Fitting a minibinder to the surface of RsfS

How can a small helical protein cover a greasy patch while also satisfying the charged and polar groups around its edge? That was the problem posed by the ribosomal silencing factor RsfS from Pseudomonadota, where the site combined nonpolar side chains on β-strands with neighbouring loops and a helix. All the structures and binding changes here were computed by a model, and none was measured.

The target sequence: MKSSSSPEHTPPSVPNPTSLQRWVSNPSLLAQTVIQALEDIKAKDIEQLEVRTLTSLFDTLIIASADSTRQTRALARHVEDQVRALGAPILSTEGQHSGEWILVDLGSVIVHIMQPAVRTYYDLTTLWQRPGNRPEAPPRAA

The 65-residue starting binder: SLKRRIAAIIILVLLEAGLLEEIAENIDEYADEFMETIKENTEIGKMTPSELAQKFKEFINSKRQ

Computed backbone of the complex, before any changes:
Amino acid sequence: MKSSSSPEHTPPSVPNPTSLQRWVSNPSLLAQTVIQALEDIKAKDIEQLEVRTLTSLFDTLIIASADSTRQTRALARHVEDQVRALGAPILSTEGQHSGEWILVDLGSVIVHIMQPAVRTYYDLTTLWQRPGNRPEAPPRAA
Amino acid sequence: SLKRRIAAIIILVLLEAGLLEEIAENIDEYADEFMETIKENTEIGKMTPSELAQKFKEFINSKRQ
């Protein structure tokens, strides 16, 4: 069933030659577009963190999880497509080959798309408190 | 672009470790210092986010000792 808002009402269908400027004049529009794209493909545990006070390099960090590398790649692609439809630049996308952790750099917004096991592996609180132990391979929870 | 990658990854690692508030005012400085420790590695630009995160974990562990 075709659910939902018609694709014809999405921004990609608008023929506006100056539409490239909309995301610049509304910085939160880029983040909103990313969140919606992640929701469209059913990402889990979506978080948005404003990091302008932590670094001068970008403003917003968005983090989401997906159980399979097929889903992480689909999420990344959809984010890219929706951002491209805004006319916003995609500076880089990395980690697509493995799919366990994909980083999409959109300039003012950084998107991390990760499998949950990768996030658990980098819960460094326990490892951080054990100087002298070498880093271990990912836990064998499965 | 390399510094952007590094900052993006280290903020996430620090957030997940519960250390972001402790280091928050110094993120750019930590990124610069980390970059100095790895700048001679010509493969750093091809590392995956996971590989960079592992290197940063080693760097932070060395600084806390």

The binder's first helix lay across the site, with A8, I9 and L12 against target residues including F58, W101 and H112. Its fourth helix met the target around Y121 and Y122. Each mutant was built from, and compared with, the best design so far, the incumbent.

The first mutant, A17S/A24L, ranked lower. Binder A17 had rested against target L124 and W128, and the more polar serine kept neither contact. L24 packed on target L54, which alanine had only grazed, but apparently this was not enough to compensate.

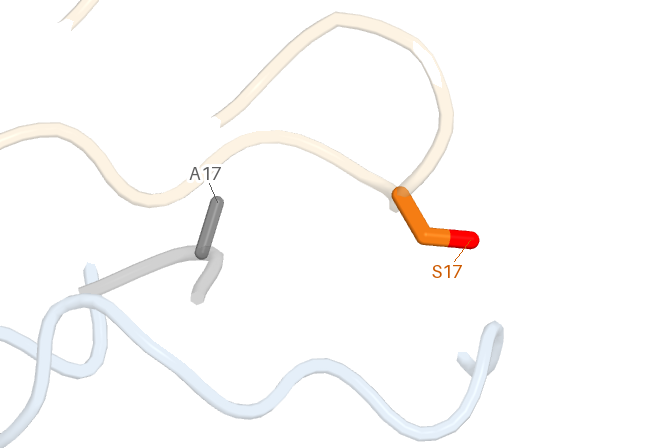
A17S, with the old binder overlaid on the new pose and no target residue near enough to draw; close-ups show old side chains in gray, new ones in orange and target residues in blue. In every panel, a dashed line is a polar contact in that particular model; the text counts only contacts that most of the models share.

L19P/K57V was predicted to impair binding. Proline gave up the packing of L19 on target W128 and may have strained the second helix. The long stem of K57 had reached target L124, L127 and W128, whereas the short valine met only L127.

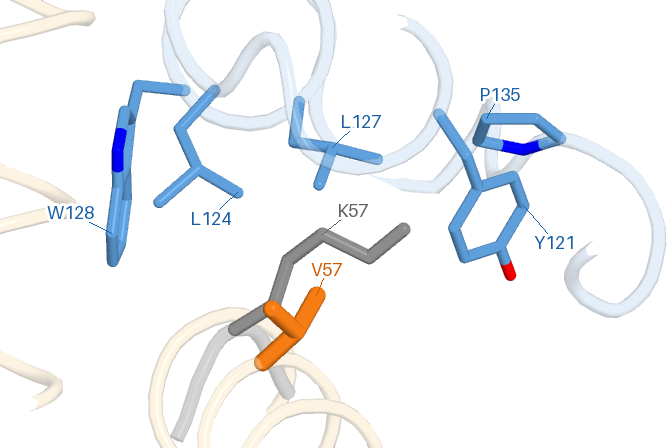
K57V beside target L124, L127 and W128.

E16D/D28L ranked far lower. The model could not place this mutant reliably, so its contacts are unknown. Binder E16 had formed a salt bridge with target R119, and D28 had hydrogen-bonded to target T55 and S56. Aspartate has less reach than glutamate, and leucine's side chain cannot hydrogen-bond.

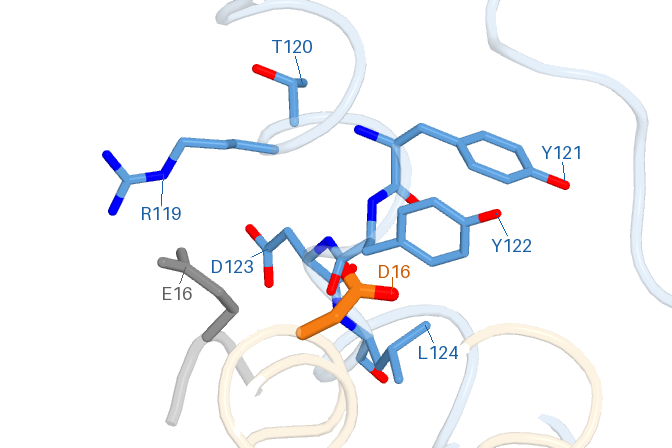
E16D laid onto the incumbent's pose, near target R119 and Y122.

With A17H/F56L, the modelled interaction got weaker. Histidine traded packing on target L124 and W128 for contact with T125 and a hydrogen bond to D123. Binder position 56 had no lasting target contact in either form, so any effect there was presumably indirect.

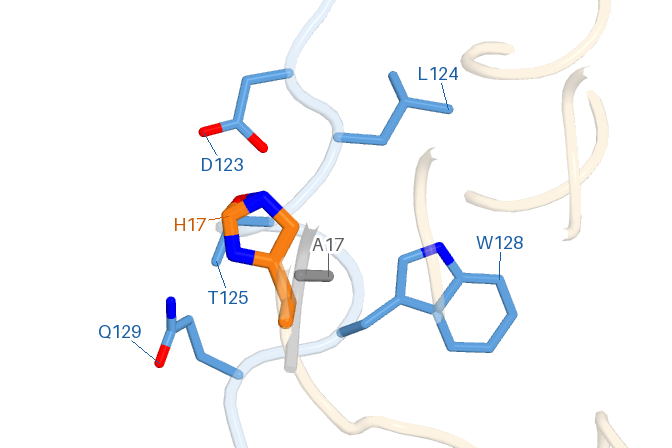
A17H with target D123, L124, T125 and W128.

D28S/K57Q was predicted to impair binding greatly. Serine, although polar, kept none of the aspartate's hydrogen bonds to the target loop, and glutamine retained only target L124. The binder shifted, perhaps because it had been loosened at two separate places.

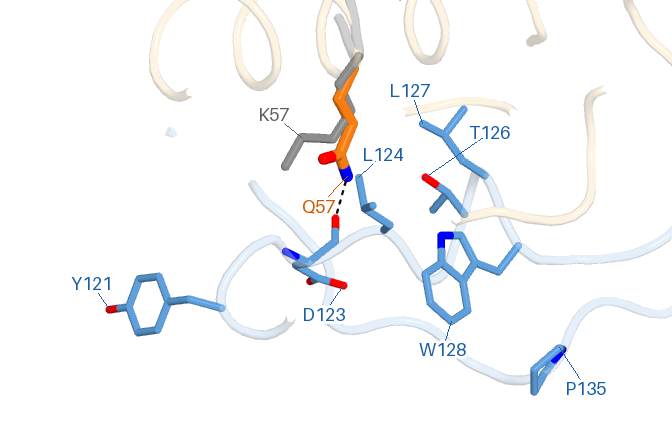
K57Q near target L124, L127 and W128.

E16Y/Q54I left the ranking essentially unchanged. Tyrosine replaced the salt bridge to target R119 with a hydrogen bond and packed on R119 and M114. Isoleucine exchanged a hydrogen bond to target Y121 for packing. A negative charge at binder position 16 therefore seemed dispensable.

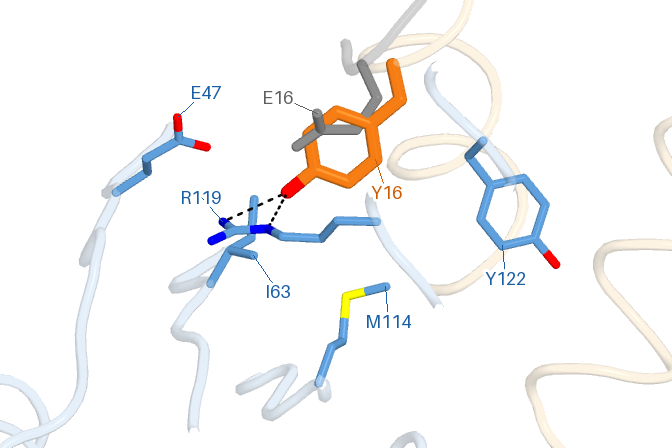
E16Y with target M114 and R119.

D28F/K57F ranked much lower and yielded no trustworthy pose. Rigid rings had replaced an aspartate that bonded to the target loop and a flexible lysine beside target W128. Every mutant that replaced D28 fared very poorly, though always with a second mutation.

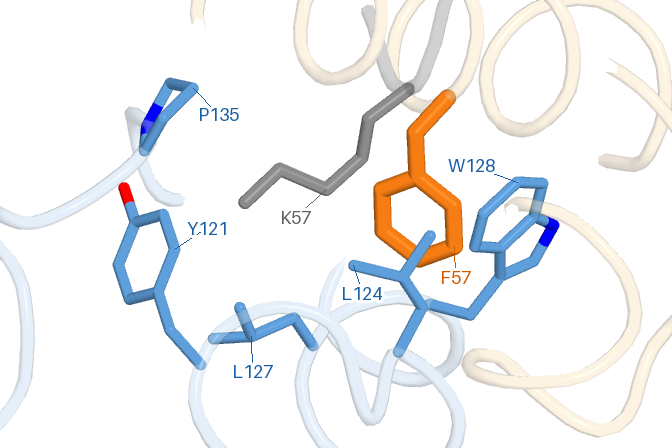
K57F laid onto the incumbent's pose, near target L124, L127 and W128.

A7V/E25D was predicted to improve binding and became the incumbent. Alanine had touched only target F58, while valine also reached T55 and L57, plausibly filling spare room along that loop. Binder position 25 made no persistent target contact either way. That favors valine as the explanation, although it was never tested alone.

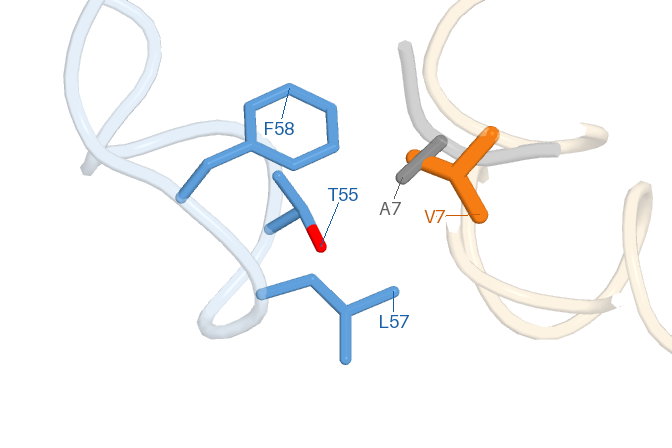
A7V against target T55, L57 and F58.

R4W/A17Q made the modelled interaction much weaker. Arginine had formed a salt bridge with target D105 and hydrogen bonds to the backbone of target L57 and G107. Tryptophan packed on target L103, D105 and I110 but replaced none of those bonds, a likely cost. Q17 only brushed target L124 and its neighbours.

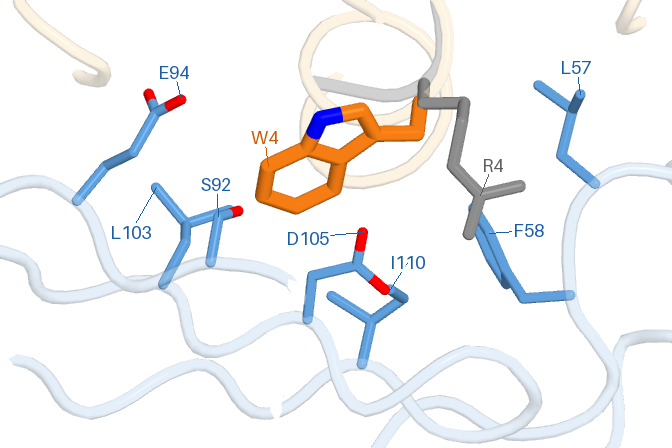
R4W among target L57, L103, D105 and I110.

A53I/Q54Y ranked far lower. The small A53 had sat against target W101 and Y122, and Q54 had bonded to target Y121. Both larger replacements lay against target L127 instead, the binder moved, and its S50 lost a hydrogen bond to target E100. The added bulk may have displaced the fourth helix.

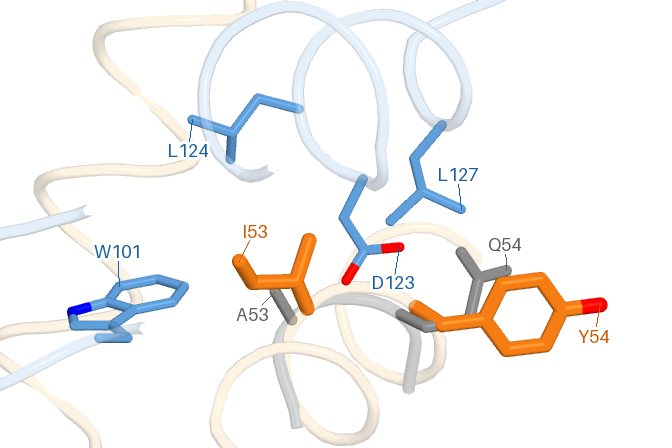
A53I/Q54Y, with the old binder overlaid on the new pose, near target W101, L124 and L127.

For A8N/A53V, the prediction was sharply impaired binding. Asparagine still packed on target F58 and I110 and bonded to H112, but it brought a polar amide into snug, largely oily surroundings. Valine kept target W101 and lost Y122, and the bond from binder S50 to target E100 vanished again.

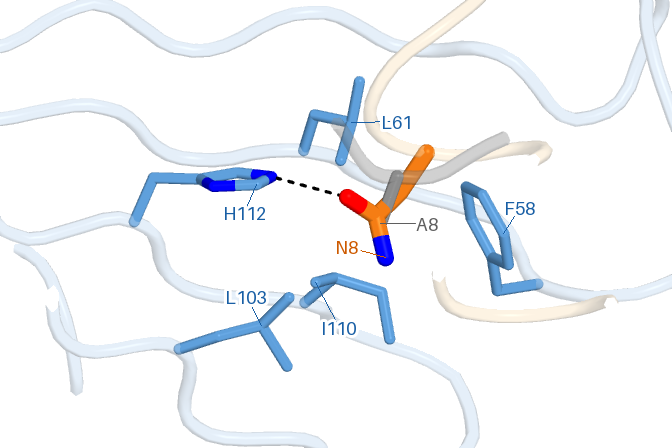
A8N with target F58, I110 and H112.

I11L/A17K also ranked far lower. Leucine kept target L54 and F58 and added V51, while lysine left target L124 for Y122 and D123. Binder Q54 lost its bond to target Y121, but the contacts did not readily explain so large a drop.

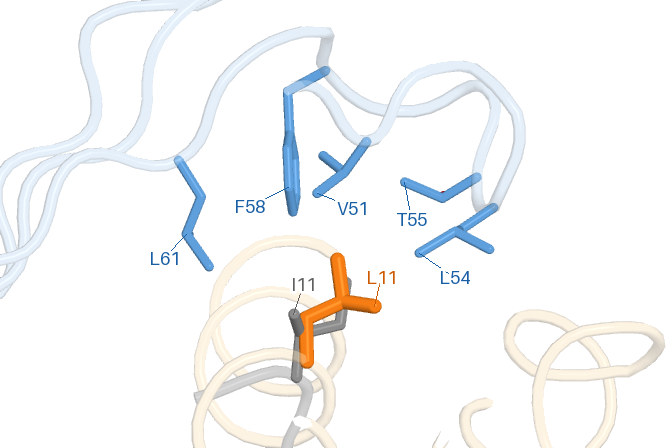
I11L beside target V51, L54 and F58.

R5K/A17M strengthened the modelled interaction and was carried forward. Lysine preserved the salt bridge to target E94, while methionine left target L124 without finding a stable partner. The contacts offered no clear reason for the gain. The binder did settle differently, with its E16 now against target Y121 and Y122 and its L15 against target L124 and W128.

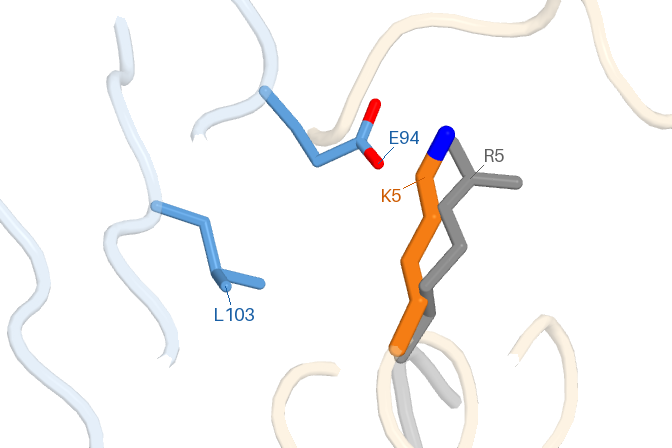
R5K with target E94 and L103.

I11T/E16N ranked lower than this new incumbent. Isoleucine had packed on target L54, F58 and L61, a nonpolar cluster that the smaller, polar threonine merely skimmed. Asparagine likewise lost the glutamate's packing on the target tyrosines, so both replacements may have been too short.

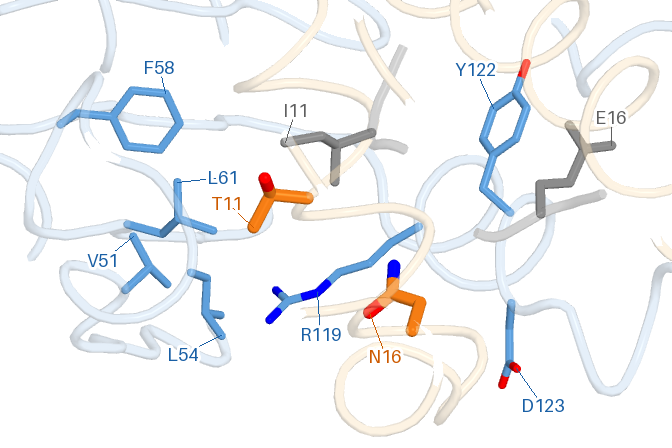
I11T/E16N near target L54, F58, L61 and Y122.

L15Y/A53L was predicted to impair binding severely. In a shifted pose, tyrosine left target L124 and W128 for L49, I63 and a hydrogen bond to E47. Leucine touched target W101 and Y122, and binder E16 regained its salt bridge. Despite those new contacts, this mutant fared like the others that enlarged position 53.

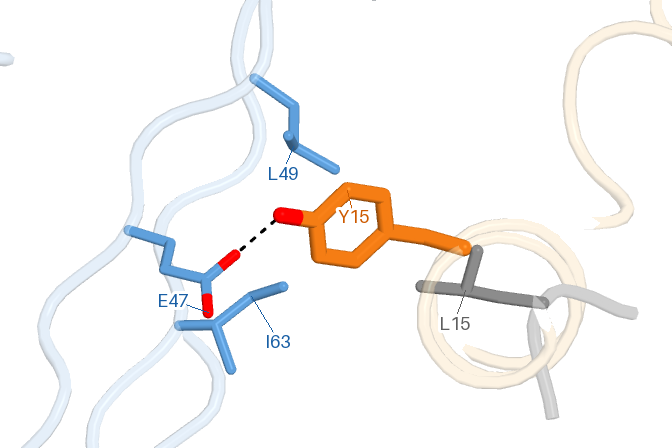
L15Y, with the old binder overlaid on the new pose, beside target E47, L49 and I63.

E16H/A53G ranked higher and took over as incumbent. Histidine packed on target R119 and hydrogen-bonded to it. Glycine made only glancing contact with target W101 and Y122, but binder L12 regained W101 and binder Q54 engaged both target tyrosines. Removing the methyl group may have allowed a closer approach, though the two mutations were never separated.

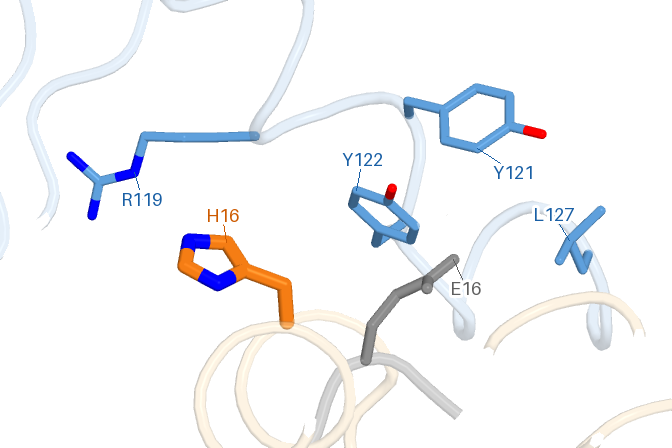
E16H with target R119, Y121 and Y122.

With L20R/I27V, the modelled interaction got far weaker. Binder L20 had covered target L54, and the charged arginine found no lasting partner, while binder H16 lost its bond to target R119. Position 27 hardly touched the target before or after, making the lost leucine the likelier cause.

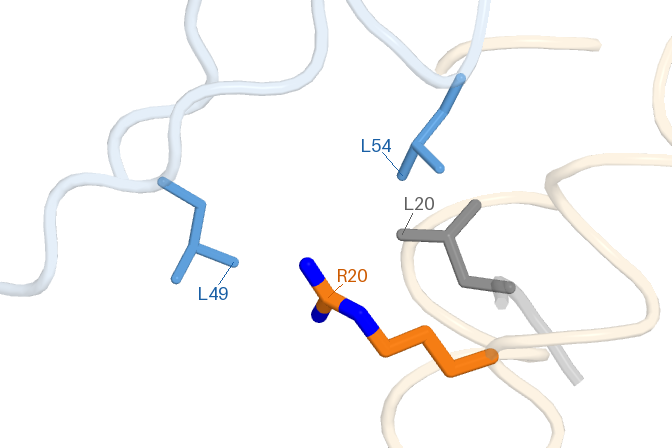
L20R near target L49 and L54.

L12F/K57R made no appreciable difference to predicted binding. Phenylalanine kept leucine's contacts with target I63, W101, H112 and M114 and extended to R119 and Y122, while arginine stayed against the target tyrosines. Binder H16 lost its hold on R119, which may have offset any gain.

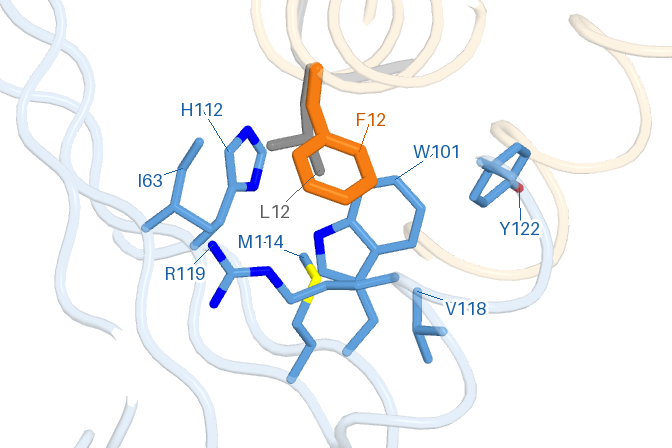
L12F among target I63, W101, H112, M114, R119 and Y122.

L20F/R64Q ranked far lower. Phenylalanine packed on target L54 as leucine had, and binder position 64 stayed clear of the target, so the contacts left the drop unexplained. The ring may have fitted poorly, or either mutation may have disturbed the binder's fold.

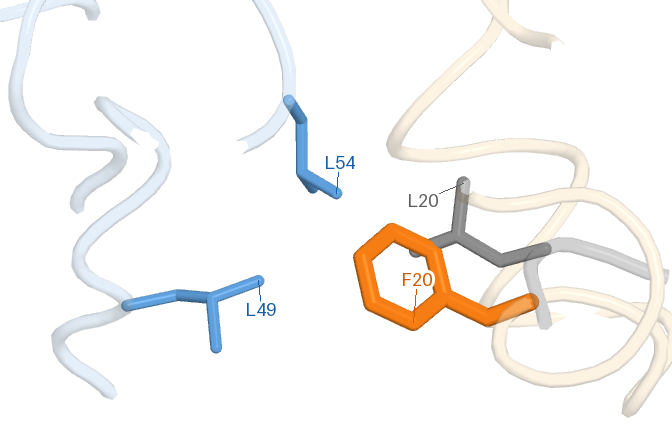
L20F near target L49 and L54.

The best design overall thus carried R5K/A7V/E16H/A17M/E25D/A53G. It ranked far higher than the start, and its interface was predicted with confidence.

Its sequence: SLKRKIVAIIILVLLHMGLLEEIADNIDEYADEFMETIKENTEIGKMTPSELGQKFKEFINSKRQ

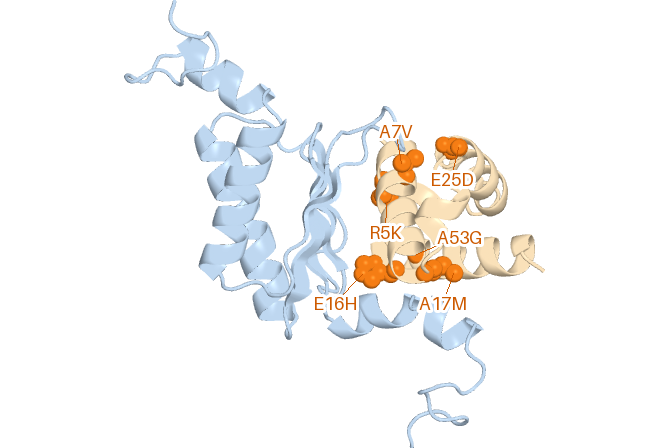
The final complex, with the target in pale blue, the binder in pale orange and side chains that differ from the start as orange spheres.

What, then, did this target want? The predictions favored a nonpolar face on the binder's first helix: valine at 7 against the loop bearing target F58, a small alanine at 8, and I9, I11 and L12 over the strands and adjoining loop, with room for phenylalanine at 12. Leucine at binder position 20 covered target L54.

Around that core, they favored arginine at binder position 4 for target D105 and the nearby backbone, a positive side chain at 5 for target E94, and histidine or another far-reaching hydrogen-bonding residue at 16 for target R119. On the fourth helix, they favored S50 facing target E100, glycine or alanine at 53, and lysine or arginine at 57 along target Y121 and Y122.

The predictions argued against bulk at binder position 53, polar replacements at 8, 11 and 17, and giving up R4, L20 or D28, although D28 made no steady contact in the final model. Because every mutant paired two mutations, these preferences remain inferences.